# Nanobody variants against ribonuclease P protein

The target is the ribonuclease P protein component from Verrucomicrobiota.

Target sequence: MAAQTPERLRFGRDTRLKQGRDFARVRQQGQRLVIGCLIANWRPLAAECGSRLGVVTSRKVGSAVARNRARRLLREAFRLHQHELAQPLELVLVARPSIAGKGFADVEQDFLTTLRKAKLLK

Starting nanobody, numbered sequentially along the chain: QWQLVESGGGLVQAGGSLRLSCTASGFTFDYYFMGWYRQTAGNEREWVAFILDDGSTGYADSVKGRFTISRDNAKNTVYLQMNSLKPEDTAVYYCAAEEEFLLNQSWGQGTPVTVSS

All structures and binding outcomes here are computed predictions, with no measurements behind them.

## CDR1 and CDR2 beside target R59 and F23

The first variant, D30Y/S56M, is predicted to strengthen binding over the start. Binder D30 only grazes target R59, whereas tyrosine lies against it and hydrogen-bonds to it. Binder S56 has no lasting partner, but the longer, nonpolar methionine reaches G20 and F23 on a target helix. Either swap could account for the gain, and both are carried forward.

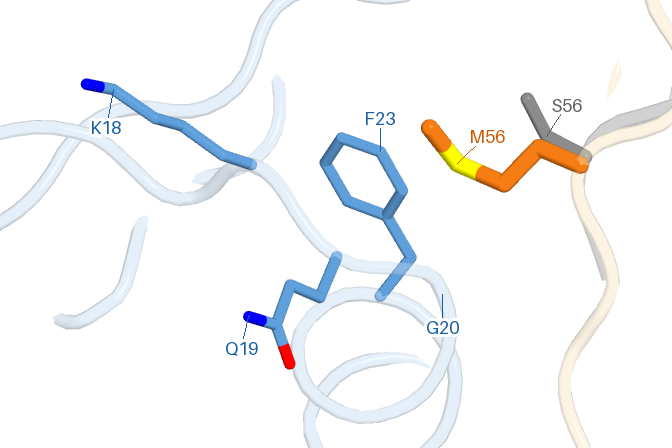
S56M beside target K18, Q19, G20 and F23, with the old side chain gray, the new one orange and target residues blue. Throughout, dashed lines are the polar contacts of just the one model drawn; the discussion ignores those that don't recur across predictions.

## The CDR3 leucines and the target's strands

L52I/L102H scores below the best design so far. Binder position 52 hardly reaches target V56 with either side chain. Binder L102 rests against target R27, R32 and N41, with a backbone hydrogen bond to R32. Histidine keeps that bond and adds one to N41, but packs only against R27. The polar contact may be poor compensation for the lost packing.

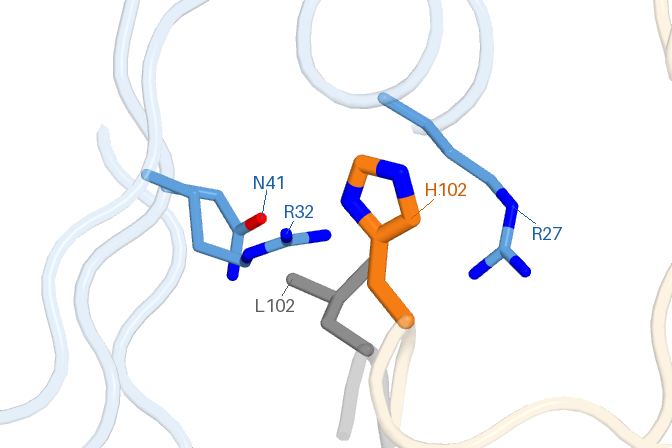
L102H with target R27, R32 and N41.

G58D/L102I is far inferior by the score. The complex cannot be placed reliably, so there are no new contacts to read. Binder G58 sits close to target G20 and A24, where an aspartate might not fit, while isoleucine branches nearer the backbone than leucine and could sit poorly at 102. Both explanations are conjecture.

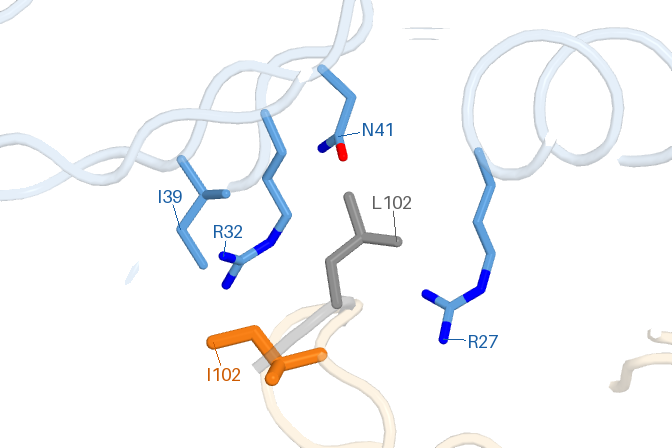
L102I among target R27, R32, I39 and N41.

Y31T/L102F is predicted to diminish binding. In CDR1, threonine preserves the tyrosine's contacts with target R59 and K60 and adds a hydrogen bond to K60. Phenylalanine at 102, like histidine, stays against target R27 but no longer packs against R32 or N41. That recurring loss suggests leucine's shape suits the site, although removing the ring at 31 may also cost something.

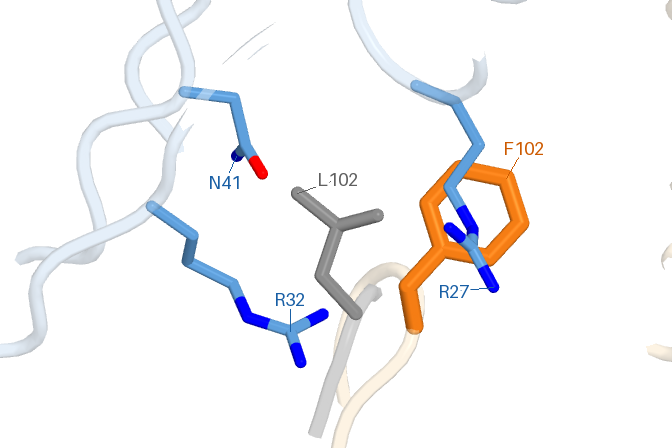
L102F next to target R27, R32 and N41.

With Y30S/L103G, predicted binding weakens sharply, and no trustworthy pose emerges. In the best design so far, binder Y30 engages target R59, and binder L103 covers V34 and I39 on the target's strands. Glycine would leave that hydrophobic patch bare and loosen CDR3, a plausible cause that this pair of swaps cannot establish.

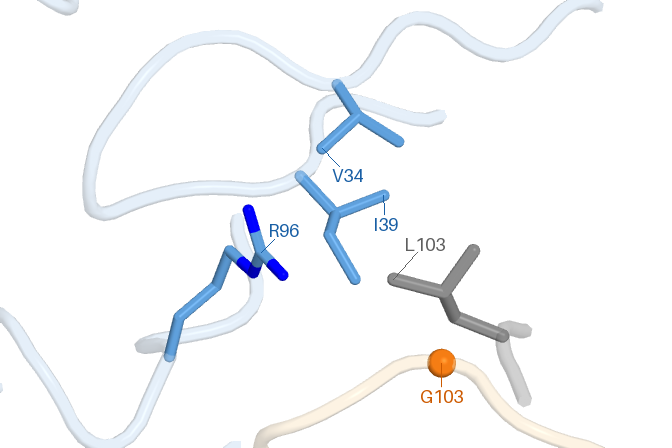
L103G near target V34, I39 and R96, with the variant laid onto the earlier design's pose.

## CDR3 glutamates and target arginines

E98N on its own scores far below the best design so far. Binder E98 forms a salt bridge with target R27, while the shorter, neutral asparagine finds no stable contact. Little else changes, so the penalty most likely reflects the loss of a charge that can reach the arginine.

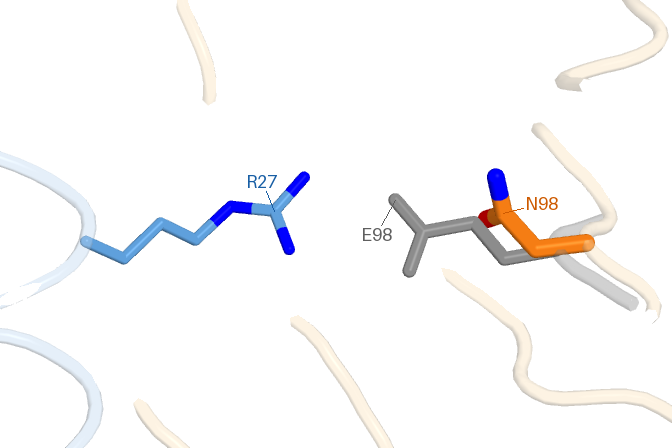
E98N opposite target R27.

Another single swap, E100Y, is predicted to weaken binding greatly. Binder E100 lies against R96 and P97 of the target and pairs its charge with R96. Tyrosine cannot make that salt bridge and needs more room, but the variant's pose is too uncertain to show what the ring does.

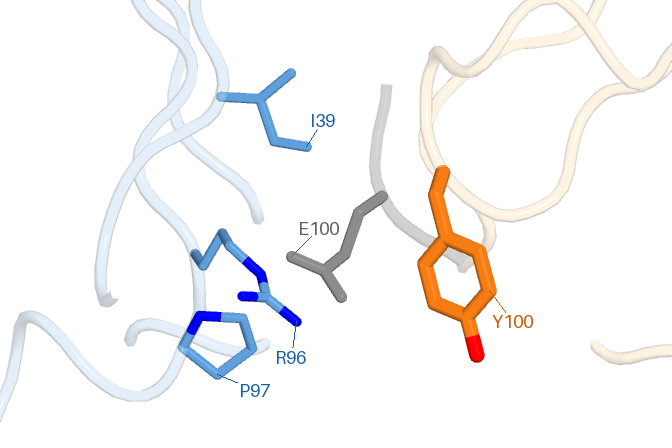
E100Y with target I39, R96 and P97.

## The CDR2 face and binder position 30

Y30D/M56A is inferior by the score. Aspartate gives up the tyrosine's packing and hydrogen bonds with target R59, despite its complementary charge, and alanine is too short to reach target G20 and F23. This roughly undoes the first variant, again without separating the two positions.

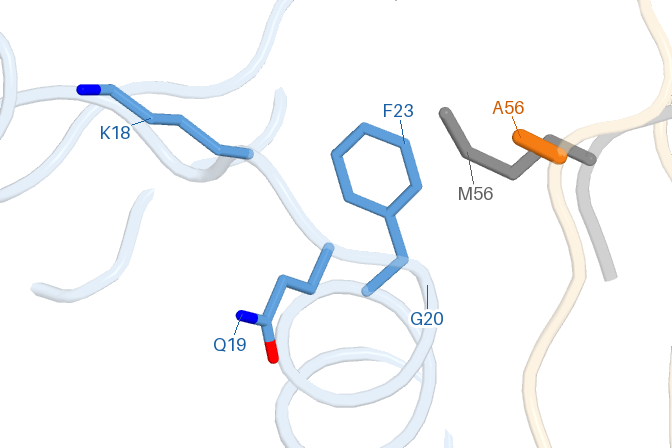
M56A beside target K18, Q19, G20 and F23.

Y30D/F50T scores about level with the best design so far and is not kept. The hold of position 30 on target R59 fades again. Binder F50 spans target F23, A24 and R27, whereas threonine meets only F23. Binder L52 now also leans on F23, and binder E99 gains a backbone hydrogen bond to target K60, which may offset the losses.

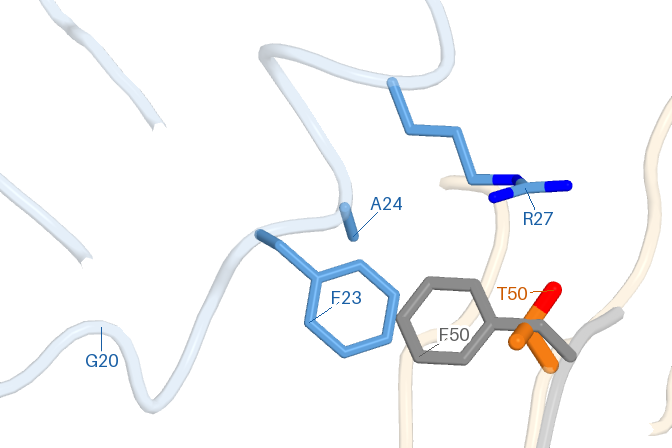
F50T facing target G20, F23, A24 and R27.

Y30S/Y59L is predicted to boost binding, and both swaps are carried forward. The contacts do not explain why. Serine loses the tyrosine's grip on target R59, and binder position 59 only skims target A24 and Q28 before and after. Elsewhere, binder E99 trades its salt bridge with target K60 for a backbone hydrogen bond. Since S30 is tolerated here, L103G becomes the likelier culprit in Y30S/L103G.

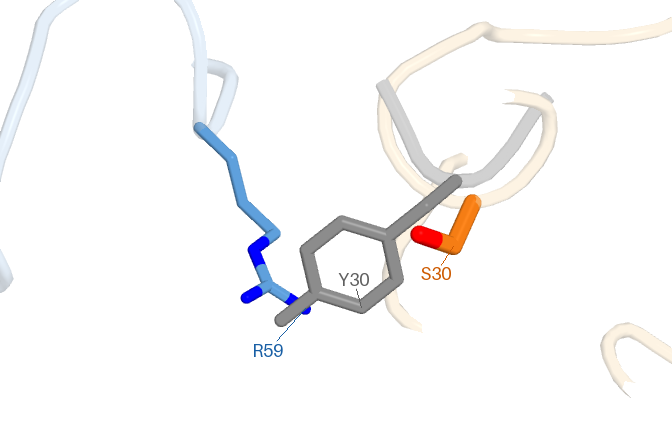
Y30S alongside target R59.

## The middle of CDR3 and target V56 and V94

M56L/E100F scores below this new best design. Leucine at 56 keeps methionine's contacts with target G20 and F23. Phenylalanine at 100 leaves target R96 and P97, forfeiting the salt bridge, and settles against target F23, V92 and V94, while binder F101 loses touch with target V56. The new hydrophobic contacts apparently fail to repay what the glutamate provides.

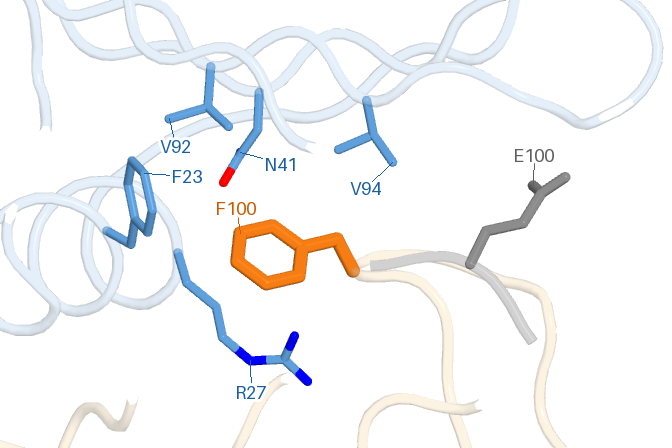
E100F among target F23, R27, N41, V92 and V94, with the old binder laid onto the new pose.

For F101I/L102W, the prediction is much weaker binding. Binder F101 bridges V56 and V94 on the target's strands, but the smaller isoleucine reaches only V94. Tryptophan at 102 still lies against target R27, R32 and N41 and adds a hydrogen bond to N41, yet the backbone bond to R32 disappears. Either loss could matter.

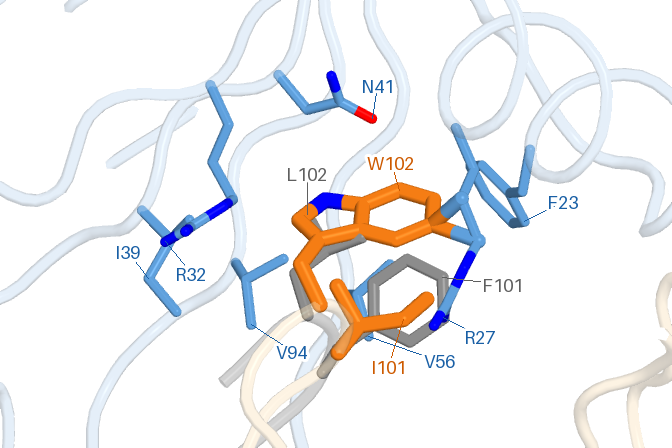
F101I and L102W with target F23, R27, R32, I39, N41, V56 and V94.

E99R/F101Y falls far below the best design so far in score. Arginine retains the backbone hydrogen bond to target K60 but puts a positive charge near that lysine. Tyrosine adds target R27 and N41 to the valines that F101 covers. The pose shifts, however, and framework residues Y37 and W47 let go of target R27, as D61 does of target Q28. Extra local contact seems to come at the expense of the wider fit.

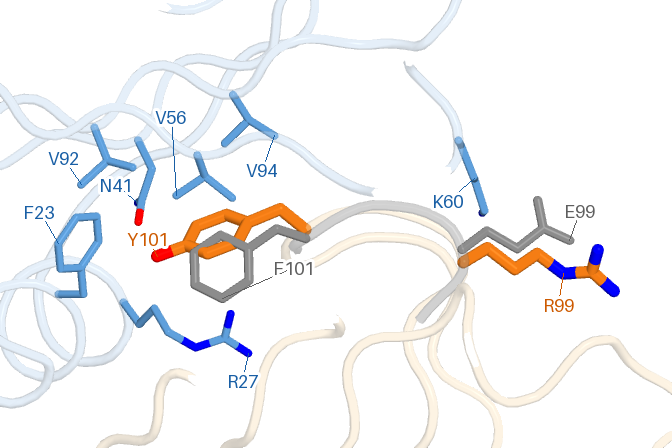
E99R and F101Y with target F23, R27, N41, V56, K60, V92 and V94.

## CDR1 and the target loop at S58

F33H alone is superior by the score and is carried forward. Binder F33 contacts target V56 and S58, while histidine keeps only S58, and the neighboring binder Y32 gains a hydrogen bond to target K60. A smaller, more polar ring may suit this polar loop and let CDR1 settle more favorably.

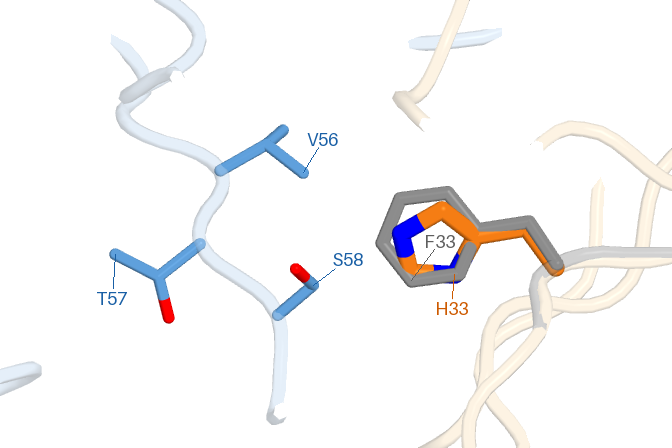
F33H beside target V56, T57 and S58.

## The packing around target R27

L52Y/L102W is predicted to diminish binding steeply relative to the design carrying H33. Tyrosine at 52 now presses on target V56, and tryptophan adds target R32 and I39 to leucine's packing partners, R27 and N41. But the backbone hydrogen bond to R32 is lost, as in the earlier W102 variant, and binder E100 no longer packs against target R96. The bulky indole may push the loop out of position.

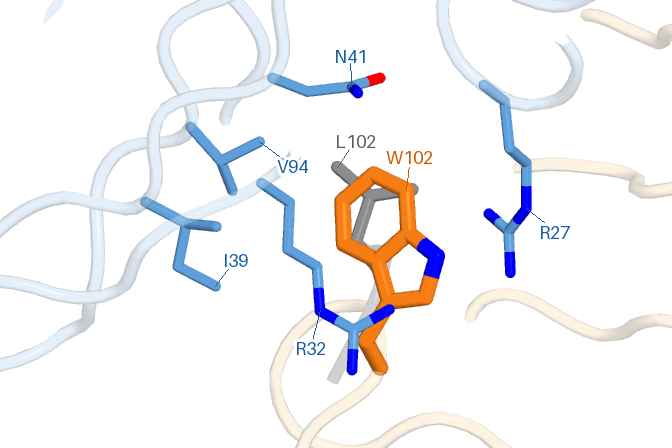
L102W among target R27, R32, I39, N41 and V94.

By the score, F50A/L59S is greatly inferior. Alanine surrenders all of F50's contacts with target F23, A24 and R27, and serine at 59 merely brushes A24. Hydrogen bonds from binder Y32 to target K60 and from binder D61 to target Q28 also vanish. Threonine at 50 is tolerated in an earlier background, so the position may need some contact with the helix more than it needs a ring, though L59S could share the blame.

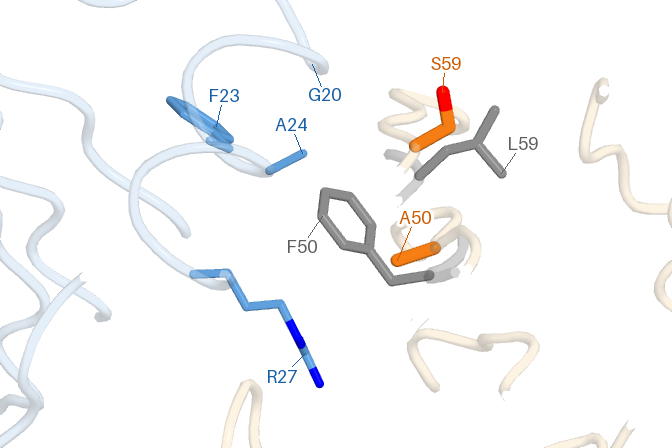
F50A and L59S with target G20, F23, A24 and R27.

L59Y/L102G is expected to weaken binding substantially. The restored tyrosine at 59 scarcely meets target A24. Glycine at 102 preserves the backbone hydrogen bond to target R32 but has no side chain to lay against R27 and N41. That bond alone appears insufficient, although reversing Y59L may contribute to the drop.

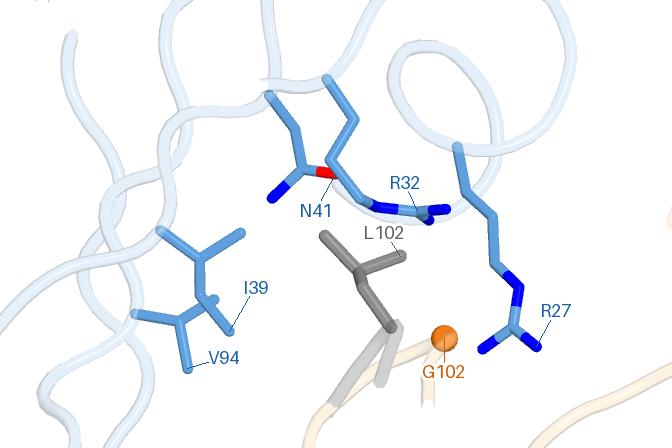
L102G near target R27, R32, I39, N41 and V94.

Y31E/F101L scores far below the best design so far. Glutamate at 31 still lies against target R59, and leucine at 101 still meets target V56 and V94, so the contacts offer no explanation. Both swaps remove an aromatic ring, and the replacements may cover the same partners less fully.

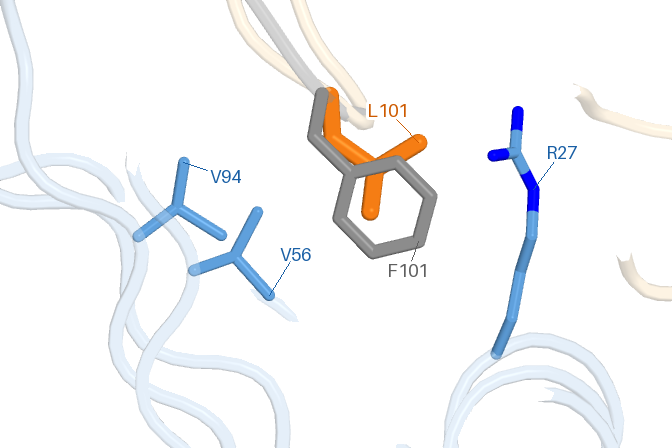
F101L with target R27, V56 and V94.

## The whole interface

The best design overall is the one reached with F33H. It differs from the start by D30S/F33H/S56M/Y59L, scores far above it, and has a confidently modelled interface.

Final sequence: QWQLVESGGGLVQAGGSLRLSCTASGFTFSYYHMGWYRQTAGNEREWVAFILDDGMTGLADSVKGRFTISRDNAKNTVYLQMNSLKPEDTAVYYCAAEEEFLLNQSWGQGTPVTVSS

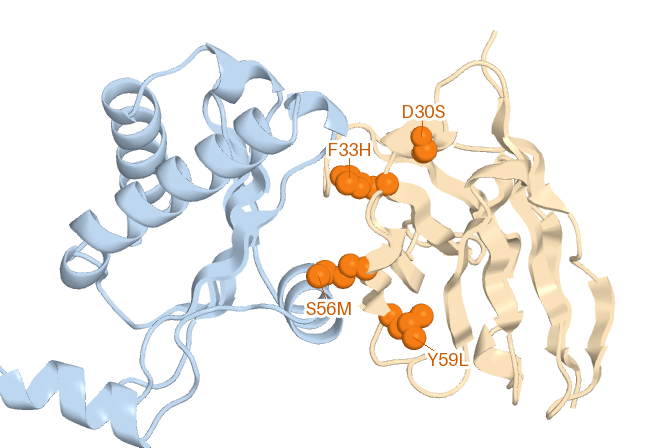
The final complex, with the target pale blue, the binder pale orange and the side chains that differ from the start as orange spheres.

The predictions favor a CDR3 that runs from acidic to hydrophobic. Binder E98, E99 and E100 form salt bridges with target R27, K60 and R96, respectively, and single swaps support glutamate directly at 98 and 100. Binder F101 then covers target V56 and V94, L102 combines packing with a backbone bond to target R32, and L103 covers target V34 and I39. Every variant altering these three hydrophobic residues scores lower, though each carries a second swap.

Along the target helix, the favored design has nonpolar side chains with some reach at binder 50 and 56, while framework Y37, W47 and D61 hold the stretch around target R27 and Q28. In CDR1, histidine is preferred to phenylalanine at 33, the tyrosines at 31 and 32 meet target R59 and K60, and a small serine suffices at 30 when paired with binder L59.

The predictions argue against removing the CDR3 negative charges, cutting packing residues down to glycine or alanine, and putting rings at 100 or 102. Touching more of this target does not reliably improve the score, especially when a salt bridge or backbone hydrogen bond is given up in exchange.